# Recognition of DsrE by a nanobody

The binding site on the bacterial sulfur reduction protein DsrE poses a mixed chemical problem. Its helices, strands and loops place nonpolar side chains beside charged groups and exposed backbone, so a binder must cover the former while compensating the latter for the water they lose. Every structure and binding verdict here comes from a computed interface, not from measurement.

Target sequence: MEIDKELERKIQSSPLFATESDKSSDITLLISSQSIGSGDEMLGKRLMYSFLYSLTEMPPRIKSIILLNEGVKLAFMGAKTIEPLSVLLDAHVAVFVCEESIHHYGASLKLTVGRAVNMYTITNMIITAQRVITV

Starting nanobody sequence: QVQLQESGGGLVQAGGSLRLSCAASGTTGSITESGWYRQAPGKEREFVAAISIDGDTDYADSVKGRFTISRDNAKNTVYLQMNSLKPEDTAVYYCAVVVQNAETGFNRIYWGQGTQVTVSS

Computed backbone of the complex, before any changes:
Amino acid sequence: MEIDKELERKIQSSPLFATESDKSSDITLLISSQSIGSGDEMLGKRLMYSFLYSLTEMPPRIKSIILLNEGVKLAFMGAKTIEPLSVLLDAHVAVFVCEESIHHYGASLKLTVGRAVNMYTITNMIITAQRVITV
Amino acid sequence: QVQLQESGGGLVQAGGSLRLSCAASGTTGSITESGWYRQAPGKEREFVAAISIDGDTDYADSVKGRFTISRDNAKNTVYLQMNSLKPEDTAVYYCAVVVQNAETGFNRIYWGQGTQVTVSS
């Protein structure tokens, strides 16, 4: 388990994770599938991993990530995306996972990162967020 | 700081048994899930077994009926009893523990260093 300790060190040592001139430091990411885009599923899943990994290497403007529908599988035990999500959580990006979706796609034994929330809470987060980006 | 200490691996003949242990310390919250993964040379890490704080268990199809996961809450330790071992079970076995932070409610997974299990034919 030596993966990405250098990445964690870079994030914790950077003063640039504070907001600067772009006024949005309150971005909520909404992720509802395991893939980015439509088309080849294998490529879409690789792109999702690369996207989350890239977020761990740049100044974070992401306040929270909401996983719902098939997107909850990104936080299931065994998913490669657990690692970048864990790094983001350690960097104070809140990770919320739709509990109705968890119930549908898997047993409670599979949530490894983040916090389960119901759709009422997710709805409130979306409508009160300063900026929501759907991925 | 969460620390996981694995033990119980080794060399065994096909048909034999081993018992793996993983003791967790330094947690800042409750352990909600514990489990085992394994990785054979040249293959991706795969799920083996998990046990929840409620006692619910889950197993990979390839080990059902042969492996049993259990835990000792007093020792904060999870066990994997591996019976009827086959050469295909040869791998590095990794303990995994999910800790829920008591203040924030966020889950975070931690991994052990791994222990080698070798099953000779």

Numbering is sequential along each chain and follows no antibody scheme. In the starting model, the nanobody's third complementarity-determining region (CDR3) runs along target T112 to R115, while framework residues meet target M77, G78 and K80. Each mutant is made from, and compared with, the best design so far, called the template.

## 1. R108L

Within the binder, the CDR3 substitution R108L decreases predicted affinity. Arginine forms a salt bridge with target D90 and rests against S86. Leucine keeps the S86 contact and reaches target L89, but loses the bridge, and binder V98 leaves target T112. The added nonpolar contact apparently cannot repay these losses.

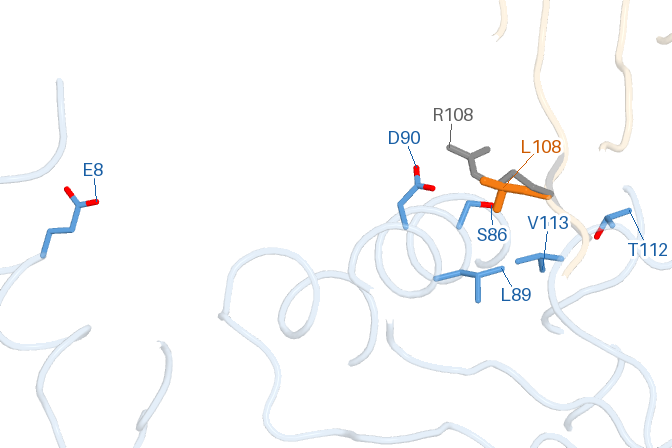
R108L near target S86, L89 and D90, with the old side chain gray, the new one orange and target residues blue. Only one of the repeated predictions is pictured each time, with dashes for its possible hydrogen bonds; the discussion ignores those that don't recur across predictions.

## 2. D56G, N107D and R108V

In silico, D56G in CDR2 with N107D and R108V in CDR3 should lower affinity sharply. In the template, binder D56 has no steady partner, N107 meets target V113 and G114, and R108 pairs with target D90. The mutant cannot be placed reliably, so its contacts are unknown and no single substitution can be blamed.

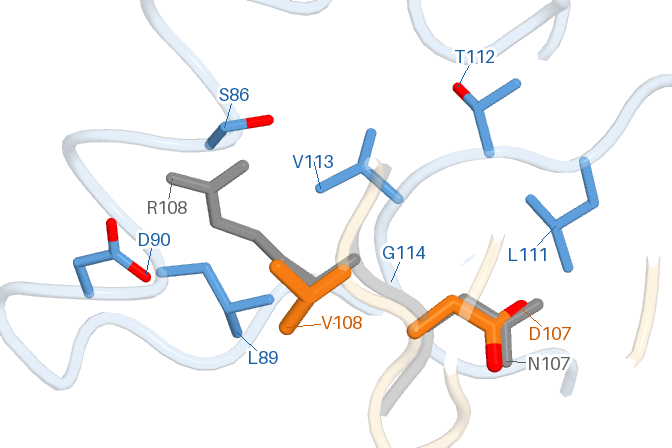
N107D and R108V laid onto the template's pose, near target D90, V113 and G114.

## 3. D56N, A96G and V98I

For this binder, D56N in CDR2 with A96G and V98I in CDR3 is predicted to be roughly binding-neutral. Positions 56 and 96 make no lasting contact before or after, and isoleucine lies against target T112 as valine does. The pose shifts, bringing binder W111 onto target M77 but removing the hydrogen bond to target G78, the salt bridge to K80 and packing on V113. These changes may offset one another, and the template stays.

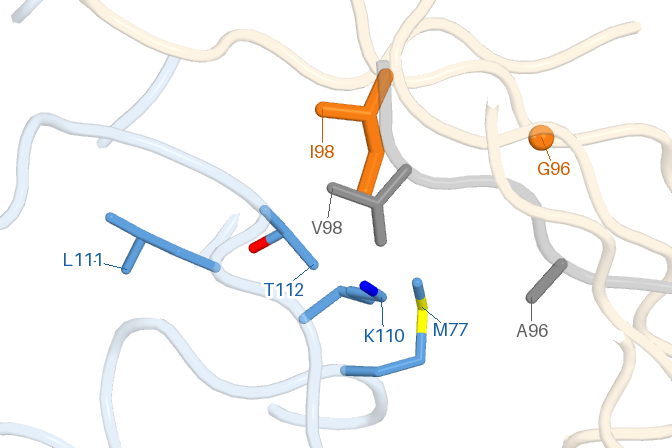
V98I and A96G with target M77, K110 and T112.

## 4. T57K, F106M and R108L

For the mutant combining T57K in CDR2 with F106M and R108L in CDR3, the modelled interface binds far worse. Binder T57 has no stable contact in the template, whereas the F106 ring lies among target L89, A94, V95, F96, G114 and R115. No dependable pose emerges to explain the loss. R108L is unfavorable alone, but the shares of the other substitutions are unresolved.

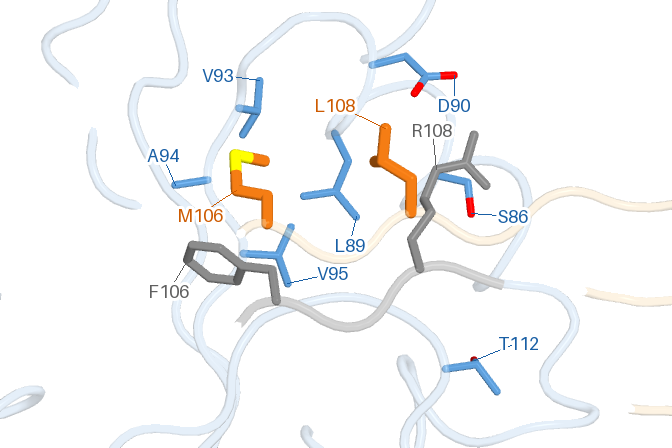
F106M and R108L with target L89, D90, A94 and V95.

## 5. R108S

Following R108S, this binder is expected to bind less tightly. The short serine keeps neither the salt bridge to target D90 nor the contact with S86. The pose also moves, and binder I109 loses its backbone hydrogen bond to target T112. Since both leucine and serine fall short, arginine's reach and charge probably matter here.

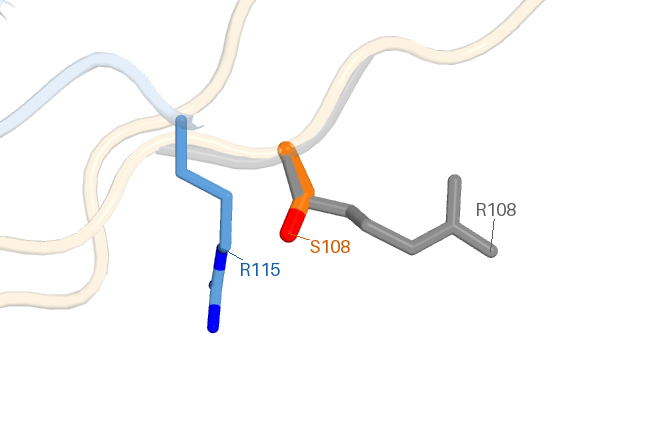
R108S with target R115, the old binder laid onto the new pose.

## 6. G105L

The CDR3 substitution G105L decreases the binder's computed affinity. Glycine only grazes target G114 and R115, whereas leucine settles against R115. Elsewhere, however, binder Y37 loses its hydrogen bond to target G78, and binder E44 its salt bridge to target K80. In this template, the local gain may come at the framework's expense.

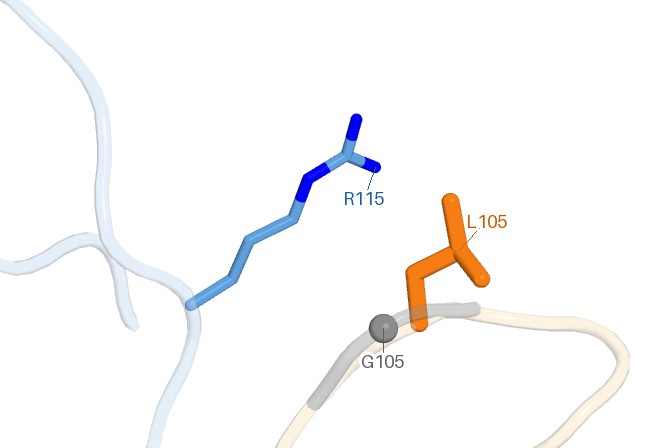
G105L beside target R115.

## 7. I109S

In silico, I109S in CDR3 should lower affinity. Both residues form a backbone hydrogen bond with target T112, but only isoleucine also packs against it. The branched nonpolar side chain thus seems to contribute something that backbone pairing alone does not.

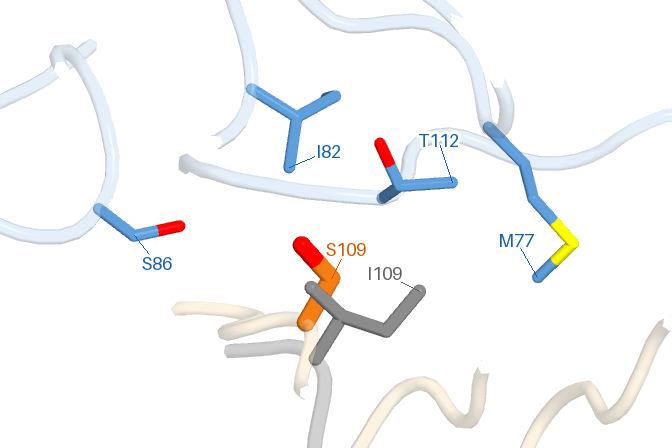
I109S with target M77, I82, S86 and T112.

## 8. V98Y

For this binder, V98Y in CDR3 is predicted to hinder binding. Valine touches target T112; tyrosine extends to M77 and K110 as well, and binder N107 gains a hydrogen bond to the backbone of target G114. These gains do not explain the result, although the large ring may be awkward to accommodate.

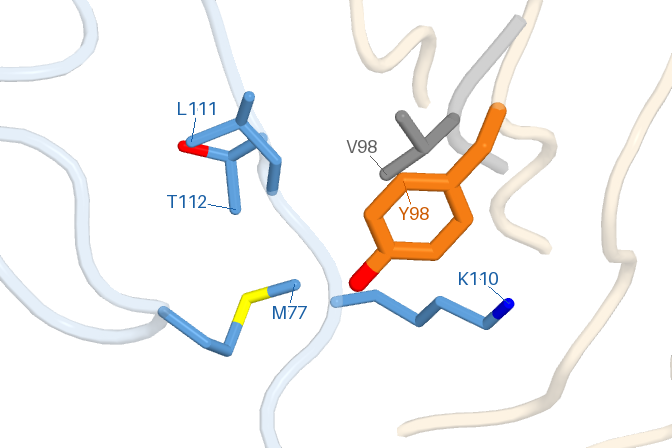
V98Y among target M77, K110, L111 and T112.

## 9. E33Q

For the E33Q mutant, altered in CDR1, the modelled interface binds far better. Glutamate hydrogen-bonds to the backbone of target K110. Glutamine bonds to the backbone of target L109, K110 and L111, and packs against M77, L109 and K110. An amide donates as well as accepts hydrogen bonds and costs less to bury than a carboxylate, which plausibly suits this exposed loop.

Further contacts appear between binder D54 and target L109, binder N107 and target G114, and binder R108 and target L89. This mutant becomes the template.

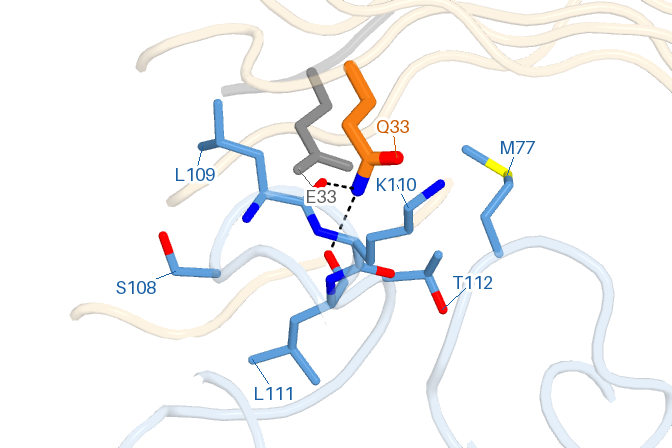
E33Q with target M77, L109, K110 and L111.

## 10. S52E

Following S52E in CDR2, the binder is expected to hold the target less tightly. Serine and glutamate both lie against target L109, so the contacts offer no explanation. One possibility is the cost of placing a charge beside a leucine.

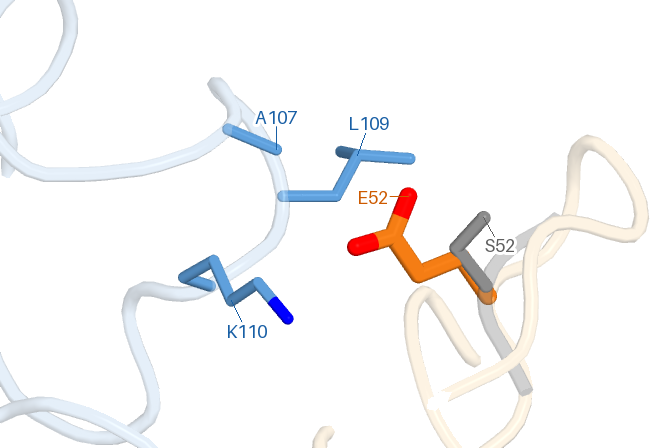
S52E near target A107, L109 and K110.

## 11. Q33D, N107Y and R108H

Together, Q33D, N107Y and R108H greatly decrease predicted affinity. Aspartate loses glutamine's hydrogen bonds to the target loop, and histidine stays on target L89 without bridging to D90. Tyrosine keeps the backbone pairing with target G114 and reaches L111, but drops the additional bond to G114. Packing by binder Y37, D54 and I109 also diminishes. The lost polar interactions are likely causes, though their effects cannot be separated.

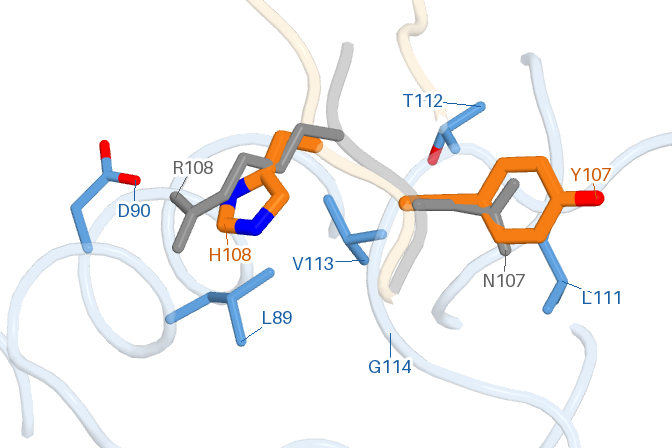
N107Y and R108H with target L89, D90, L111 and G114.

## 12. F106D

In silico, F106D should leave affinity about unchanged. The ring's broad contact with target L89, A94, F96, G114 and R115 gives way to a salt bridge with R115. Charge pairing apparently compensates for nonpolar packing at this CDR3 position, but offers no clear gain, and the template keeps phenylalanine.

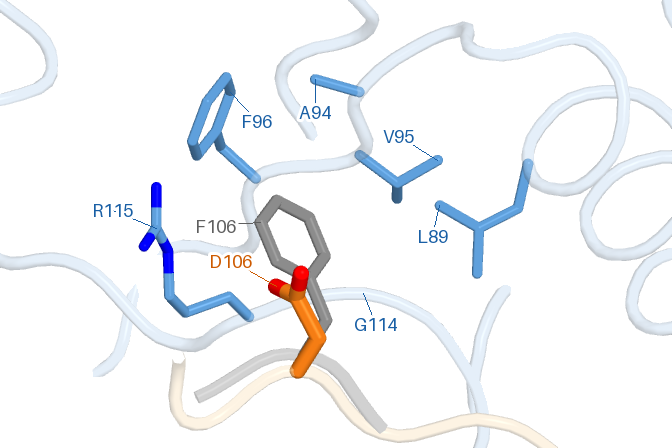
F106D with target L89, A94, F96 and R115.

## 13. S52T, G105L and N107H

For this binder, S52T, G105L and N107H together are predicted to help binding. Threonine stays on target L109, and leucine turns a glancing contact with target R115 into packing. Histidine preserves asparagine's hydrogen bonds to target G114 while spreading from V113 onto L111 and T112. Binder I109 gains target M77, although binder Q33 loses its packing on target L109 and its bond to L111.

All three substitutions enter the template, and none can be credited separately. G105L is unfavorable alone in the starting design, so either its effect depends on context or its companions outweigh it.

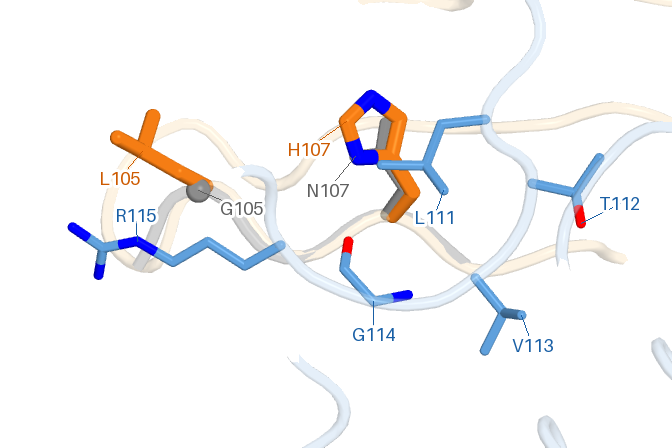
N107H and G105L along target L111 to R115.

## 14. H107Q

For the H107Q mutant, the computed interface binds worse. Glutamine retains the backbone pairing with target G114 and the contact with L111, but loses T112, V113 and the additional hydrogen bond to G114. Histidine's flat, polar ring may combine packing and bonding better than a flexible amide does.

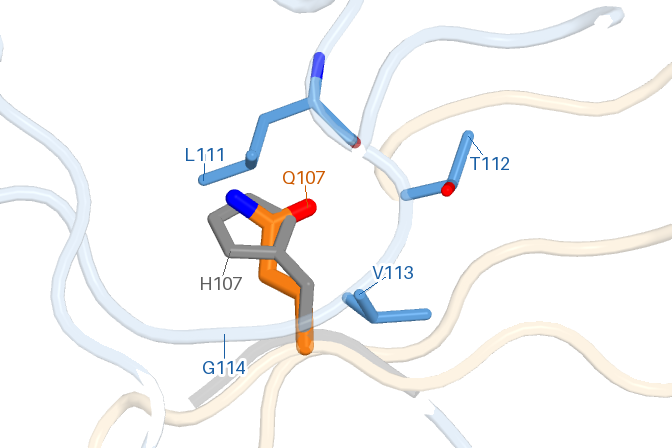
H107Q with target L111, T112, V113 and G114.

## 15. D58Y

Following D58Y in CDR2, this binder is expected to bind more tightly. Aspartate scarcely reaches target K110, whereas tyrosine lies against both K110 and M77. An aromatic ring plausibly suits methionine and the hydrocarbon stem of lysine. Binder Q33 also regains its bond to target L111. Binder Y37 and I109 leave target M77, and I109 loses its backbone bond to target T112, yet the balance is favorable and D58Y joins the template.

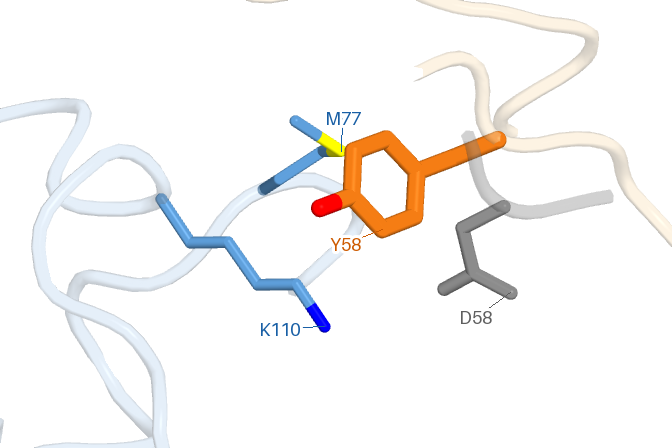
D58Y beside target M77 and K110.

## 16. T52I, T104Q and F106D

Within the binder, T52I in CDR2 with T104Q and F106D in CDR3 decreases predicted affinity. Isoleucine still touches target L109, and glutamine keeps the backbone hydrogen bond to target R115. Aspartate contacts and bridges to R115 but gives up the ring's other partners. Binder L105 leaves target R115, while binder R108 gains a bond to the backbone of target L89. Since F106D alone is about neutral in an earlier template, the loss may reflect its companions or its new surroundings. The template is retained.

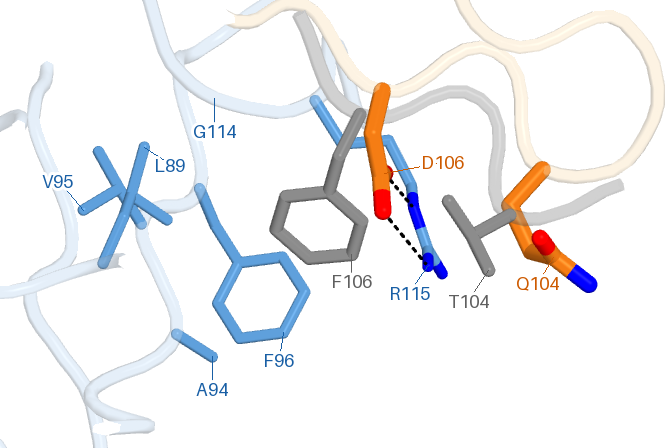
F106D and T104Q with target L89, F96, G114 and R115.

## The final design and the preferences of the site

The best design is mutant 15, which carries E33Q, S52T, D58Y, G105L and N107H. Its interface is modelled with confidence, and it is predicted to bind far better than the starting nanobody.

Final sequence: QVQLQESGGGLVQAGGSLRLSCAASGTTGSITQSGWYRQAPGKEREFVAAITIDGDTYYADSVKGRFTISRDNAKNTVYLQMNSLKPEDTAVYYCAVVVQNAETLFHRIYWGQGTQVTVSS

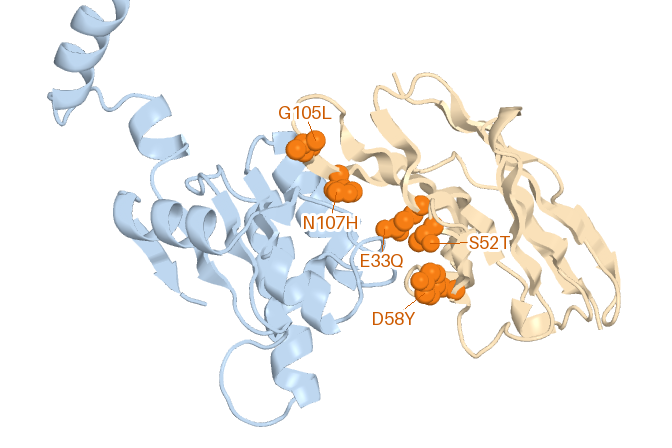
The final complex, with the target pale blue, the binder pale orange and side chains that differ from the start as orange spheres.

Around target M77 and the L109 to L111 loop, the predictions favor neutral side chains that bond or pack. The clearest is glutamine at binder position 33, whose amide addresses the loop's backbone, followed by tyrosine at 58 over target M77 and K110. Binder position 52 appears best kept small and uncharged. In the final model, framework Y37 and F47 cover target G78, while binder E44 and R45 pair with target K80 and E83, although no mutant tests these positions.

In CDR3, the predictions favor arginine at 108 for target D90, histidine at 107 for packing and bonding along target L111 to G114, isoleucine at 109, and a compact aliphatic residue at 98. Phenylalanine at 106 covers the nonpolar patch near target F96, though aspartate paired with target R115 matches it in one template. They disfavor replacing binder R108, acids at 33 or 52, serine at 109 and tyrosine at 98, where added contact does not bring tighter predicted binding.